The target was a putative acetyltransferase from bacteria.

Target sequence: MNNQYSPSEFIKNLYSLIMTKLTIRQARLIRRPVYIRGAKSLSGCEGLTTGRFCRLDLIGTKPTLKIGADCEFGDMTHIVAYERVEIGNHVLIASKCFISDTNHGLYKGEKQDKPEIPPKKRKLVTNPVKIGNNVWIGENVVILAGSVLGDGCVVGANSVVSGIYPKNVIIAGTLAKQLKHYDEKKESWMSVNRRYKS

Starting minibinder sequence: PHFINFNVKNPKLKFRLFFLQIVKNALLAAERKYEEAGGKDPILRRIVELLSDVTKELAGLVLEDFPDAQEEVKAIMELN

Here is the predicted structure of the unmutated complex.
Amino acid sequence: MNNQYSPSEFIKNLYSLIMTKLTIRQARLIRRPVYIRGAKSLSGCEGLTTGRFCRLDLIGTKPTLKIGADCEFGDMTHIVAYERVEIGNHVLIASKCFISDTNHGLYKGEKQDKPEIPPKKRKLVTNPVKIGNNVWIGENVVILAGSVLGDGCVVGANSVVSGIYPKNVIIAGTLAKQLKHYDEKKESWMSVNRRYKS
Amino acid sequence: PHFINFNVKNPKLKFRLFFLQIVKNALLAAERKYEEAGGKDPILRRIVELLSDVTKELAGLVLEDFPDAQEEVKAIMELN
Repeated sequence: MNNQYSPSEFIKNLYSLIMTKLTIRQARLIRRPVYIRGAKSLSGCEGLTTGRFCRLDLIGTKPTLKIGADCEFGDMTHIVAYERVEIGNHVLIASKCFISDTNHGLYKGEKQDKPEIPPKKRKLVTNPVKIGNNVWIGENVVILAGSVLGDGCVVGANSVVSGIYPKNVIIAGTLAKQLKHYDEKKESWMSVNRRYKS
Repeated sequence: PHFINFNVKNPKLKFRLFFLQIVKNALLAAERKYEEAGGKDPILRRIVELLSDVTKELAGLVLEDFPDAQEEVKAIMELN
């Protein structure tokens, strides 16, 4: 391969290494710039590597974001965690992803927000997000509040994830639907008959 | 300061090995100052720990781009 970092990028990586070890020593390399609000809410991060321009918007008063071991986030990944976002071990999140456990307002059930109320004045509503181990999340994916991804999931690029998905499935689309599951007996990813199912 | 002159033709790798040696020598210097201060100074200990962690990870970044540089990186990491 002939895709090595330029000399200036290598120097920037050194700066990022120094800053990582000064702020989150257990992480491997959090590339700068990085924007963390509410850092006290962050836990885990053993071996974490990130790209640049990542953003963590955390509540700051209680633990709300846990990142498992040896995860990697691409550039510009943004996580909002006001109640709870859990990310397992060995999770690869590509660039430009958005993960949030928080919404502005209530749009189902009782006492829903009226549309004439400005969104920033609507009550913040949270619903925990959980991403299992060994998950691969493609580029430009949105993971909405309340979503659960089982271990070993793959999420196709440009997907909007909303809901609860079992382990070892491949999902994609807006809203994401299961395309394949891993069959242990066949040791193969098997297609779902989408015309009959989802 | 200890600098090994590697016979390496790729200028990008040569630059990285030189810079890794600069960082390794900073670690060695910090370790000597820590020893000279009695091996108990908490500020010097934190500086040594920081430079040790940075040196280790920087070596990993070199090998990420240049996997065949294992012997050169090992030689640098074993400087004393």

All structures and outcomes here were computed, so each verdict rests on a prediction and not on an experiment.

## Trial 1: F19Y and V54D

In the starting design, the first template, F19 on binder helix 1 touched target I11, while V54 on helix 2 lay against target L17, I18 and K21. With F19Y and V54D made together, predicted recognition of the target deteriorated sharply. The variant could not be placed reliably. Burying a charge at position 54 was a plausible cause, although the changes were not tested apart.

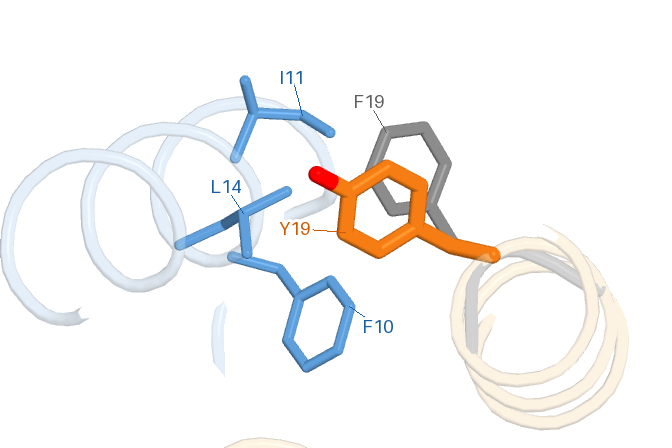
F19Y laid onto the template's pose, with the old side chain gray, the new one orange and target F10, I11 and L14 blue. Only one of the repeated predictions is pictured each time, with dashes for its possible hydrogen bonds; some don't hold up in repeat predictions, and the text doesn't count them.

## Trial 2: E57K

E57K reversed the charge of a binder residue that touched target L17 and formed a salt bridge with target R28. Checked in silico, it looked like a major downgrade. No dependable binding arrangement emerged, possibly because lysine replaced attraction to R28 with repulsion.

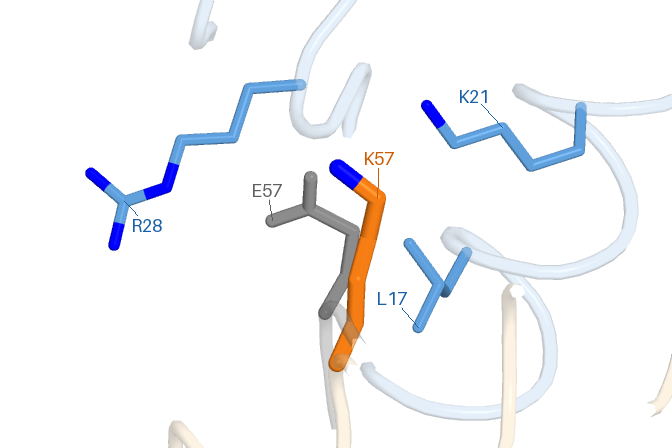
E57K beside target L17, K21 and R28.

## Trial 3: E49Y and L58K

E49Y replaced the binder's salt-bridging glutamate at target R25, and L58K replaced a leucine nestled among target F10, L14 and L17. The pair was predicted to leave the binder far less able to bind. Its position on the target was uncertain. Losing an ion pair or pushing a charge into a hydrophobic patch could each have contributed.

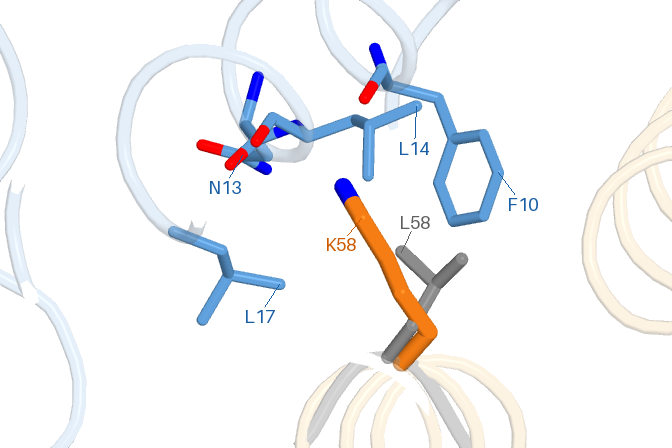
L58K laid onto the template's pose, with target F10, N13, L14 and L17.

## Trial 4: D53T and D65E

Binder D53 touched target K21 and paired with R25, while binder D65 made hydrogen bonds to target Q4 and the Y5 backbone. According to the prediction, the variant with D53T and D65E bound far worse than the template. No trustworthy contacts were available. Threonine could not keep the salt bridge, and the longer glutamate may have misaligned a hydrogen bond.

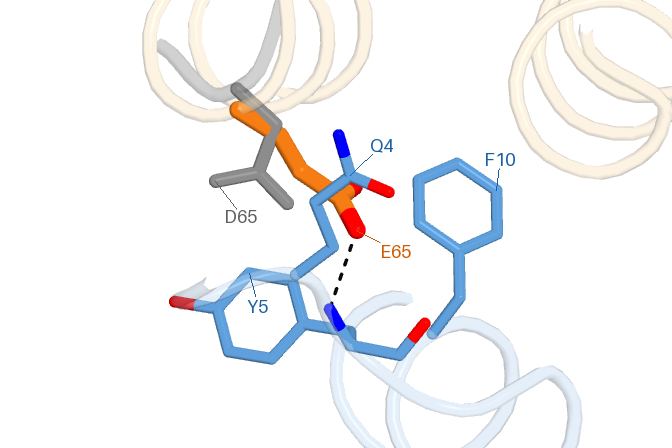
D65E with target Q4, Y5 and F10.

## Trial 5: R16D

Binder R16 rested on target Y5 and F10 and hydrogen-bonded to the Y5 backbone. As for R16D, it made little difference to predicted binding, and the template was retained. D16 kept only the F10 contact, and binder E49, V54 and D65 lost packing against target R25, K21 and Q4, respectively. The arginine's hydrogen bond therefore seemed dispensable.

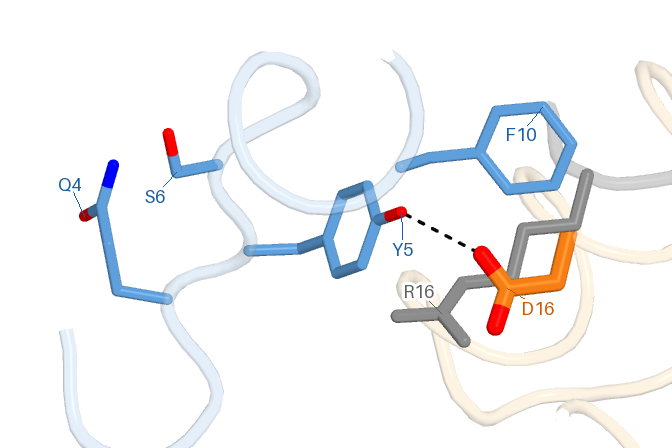
R16D near target Q4, Y5, S6 and F10.

## Trial 6: L50Y

L50Y put an aromatic ring where the binder's leucine met target K21 and L22. Once this change was made, modelled recognition fell steeply. The complex was too uncertain to interpret, but tyrosine may have been too bulky for this spot at the end of the target helix.

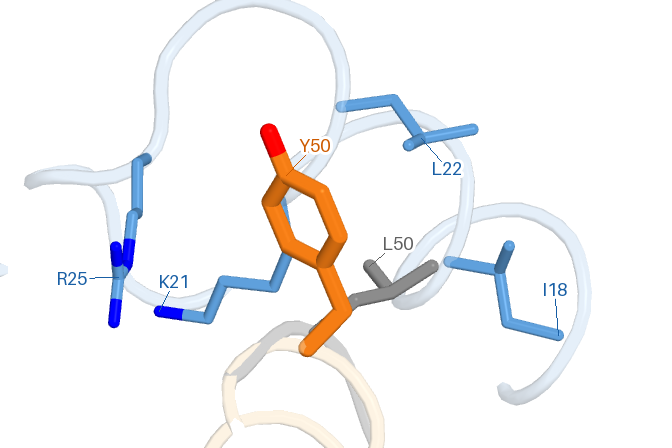
L50Y with target I18, K21, L22 and R25.

## Trial 7: R46I

R46I replaced a helix 2 arginine that only grazed target L22. The computational check pointed to a downgrade. The variant had no reliable placement, and so faint an original contact did not explain the loss.

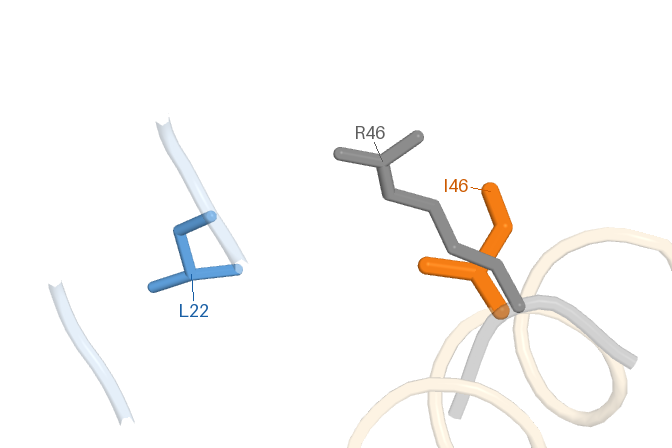
R46I beside target L22.

## Trial 8: L58I

L58I swapped the binder leucine facing target F10, L14 and L17 for its isomer. The variant was expected to be much less able to bind. No convincing complex was obtained. Isoleucine branches closer to the backbone and favors helices less, so this position probably needed leucine's shape as well as its hydrophobicity.

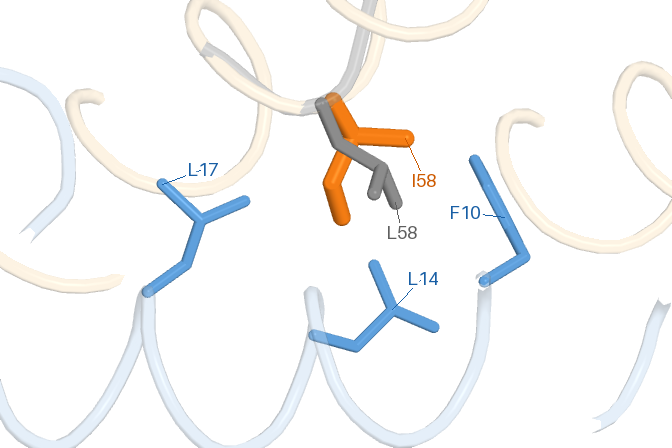
L58I with target F10, L14 and L17.

## Trial 9: F19V

F19V shrank the helix 1 side chain that leaned on target I11. By the prediction, this variant bound better than the template, and it became the new template. V19 touched both F10 and I11 on the target. A compact hydrophobic group may have settled against them more easily than a ring, which would also fit the poor result of the variant containing F19Y.

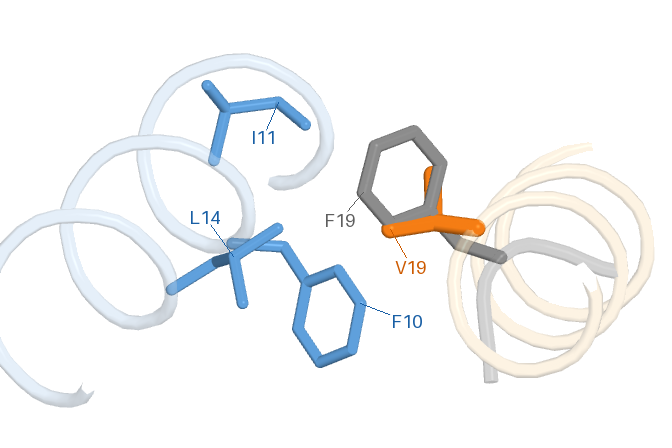
F19V with target F10, I11 and L14.

## Trial 10: D53T and V54I

D53T removed the binder carboxylate that lay against target K21 and paired with R25, while V54I enlarged the residue facing target L17, I18 and K21. Taken together, they hurt predicted binding. T53 still touched K21 and I54 kept valine's partners, but the salt bridge was gone, and binder L61 lost contact with target N13. The missing ion pair, crowding at position 54, or both may have been responsible.

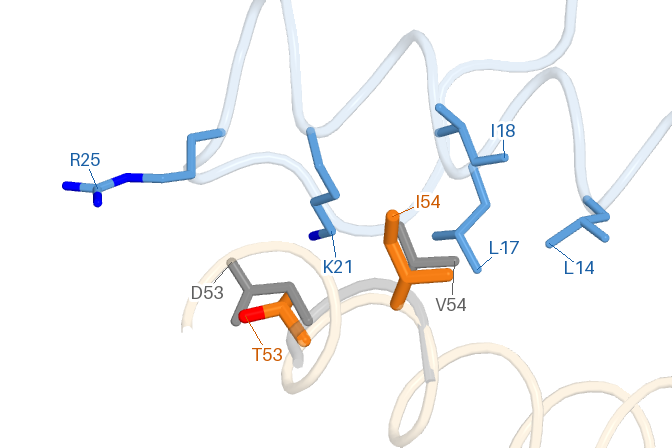
V54I and D53T with target L14, L17, I18, K21 and R25.

## Trial 11: L50V

L50V shortened the binder side chain lying against target K21 and L22. With this change, computed recognition improved, and L50V joined F19V in the template. V50 touched only L22 in this model. Alongside the tyrosine result, this suggested that a small side chain let helix 2 sit more comfortably.

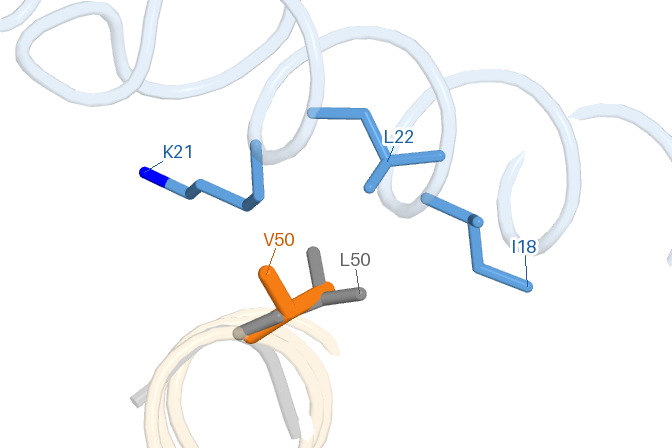
L50V near target I18, K21 and L22.

## Trial 12: R16L

R16L placed a hydrophobic residue where the binder's arginine touched target Y5 and F10 and bonded to the Y5 backbone. In silico, it looked like a step down. L16 contacted only F10. Aspartate had given up the same Y5 interactions without penalty on an earlier template, so the cost may have come from losing polarity near the target's loop.

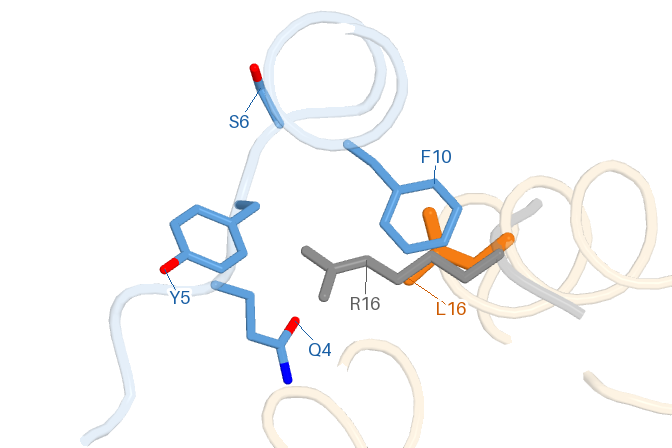
R16L with target Q4, Y5, S6 and F10.

## Trial 13: R16W and E64N

R16W replaced the same arginine beside target Y5 and F10, and E64N neutralized a binder residue paired with target R28. These changes were predicted to leave the binder far less able to engage the target. W16 lay against Y5 and F10 without the hydrogen bond, and N64 made no lasting contact. Either the large, mostly nonpolar ring or the lost salt bridge could have caused the drop.

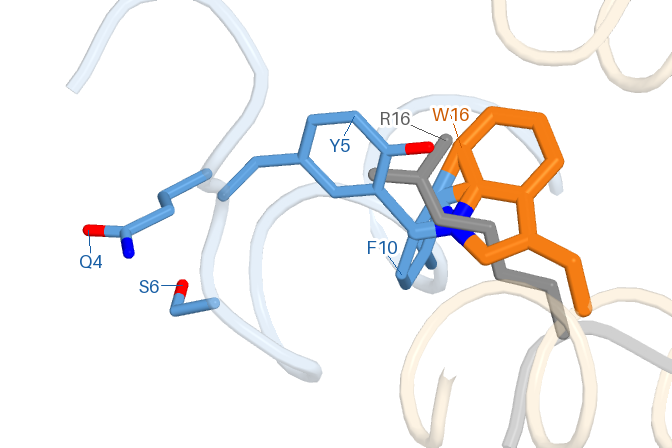
R16W beside target Q4, Y5, S6 and F10.

## Trial 14: V54L

V54L lengthened the binder residue seated on target L17, I18 and K21. According to the model, the variant bound far worse than the template. L54 kept L17 and I18 but lost K21, and on helix 1, binder V19 and V23 lost their contacts with target I11 and L14, respectively. The extra bulk probably shifted the binder's seating, in keeping with the decline of the variant containing V54I.

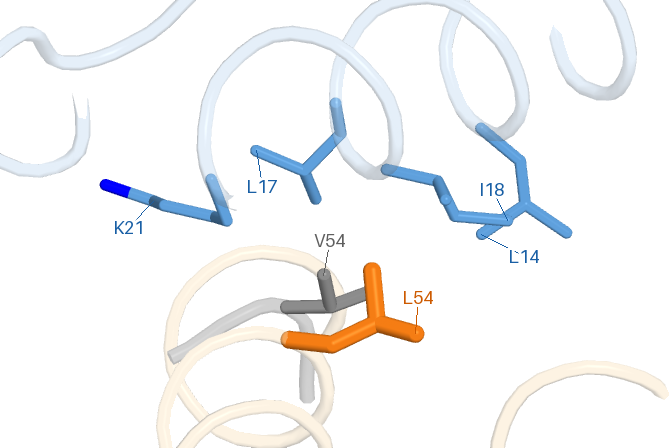
V54L with target L14, L17, I18 and K21.

## Trial 15: R16Q and E57D

In the template, binder R16 engaged target Y5 and F10, while binder E57 touched target L17 and R28 and formed a salt bridge with the latter. As for R16Q and E57D, together they helped predicted binding, and both were kept. Q16 touched only F10, while D57 stayed on L17 and moved its salt bridge to target K21. The shorter acid may have suited that lysine, and glutamine kept position 16 polar, but neither change could be credited alone.

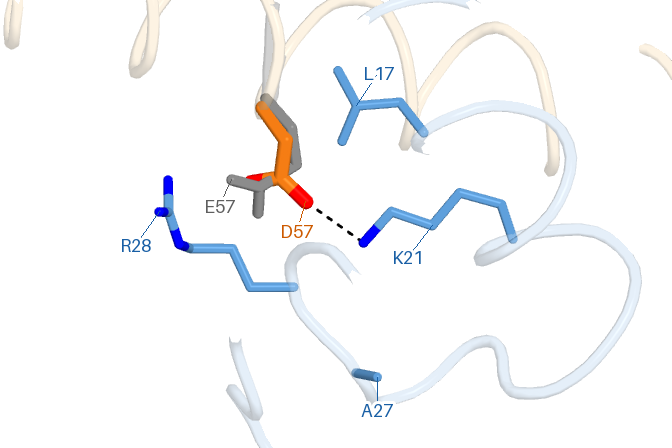
E57D with target L17, K21, A27 and R28.

## What the predictions favored

The best design overall carried R16Q, F19V, L50V and E57D. It had a confidently modelled interface and was predicted to bind far better than the starting design.

Final sequence: PHFINFNVKNPKLKFQLFVLQIVKNALLAAERKYEEAGGKDPILRRIVEVLSDVTKDLAGLVLEDFPDAQEEVKAIMELN

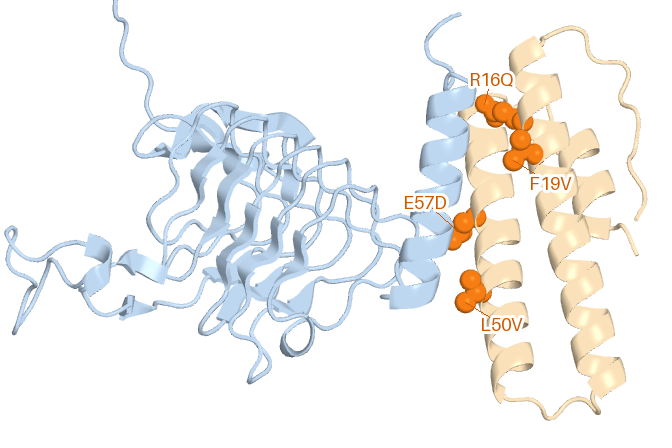
The whole final complex, with the target pale blue, the binder pale orange and the side chains that differ from the start as orange spheres.

The predictions favored closely fitted hydrophobic side chains along the target helix from F10 to L22. Binder V54 and L58 sat at the center, where even the conservative V54L and L58I changes were very costly. Valine did better than the larger residues tried at binder positions 19 and 50. Binder F15, V23, L61 and V62 completed this surface but were never varied.

Around that core, the models favored acidic binder residues facing the target's positive charges: E49 and D53 with R25, D57 with K21, and E64 with R28. Binder D65 and F66 lay against the target's N-terminal loop. Among these acids, only position 57 was changed alone, so support for the others was less direct. Position 16 appeared to suit a polar residue such as glutamine. Arginine was preferred to isoleucine at position 46, and in the final model it hydrogen-bonded to the backbone of target K21 and L22, despite lying near the like charge of target R25.

On these predictions, the things to avoid were extra bulk at binder positions 50 and 54, charges in the hydrophobic core, a positive charge at 57, greasy side chains at 16, and removing the acids that paired with the target's basic residues.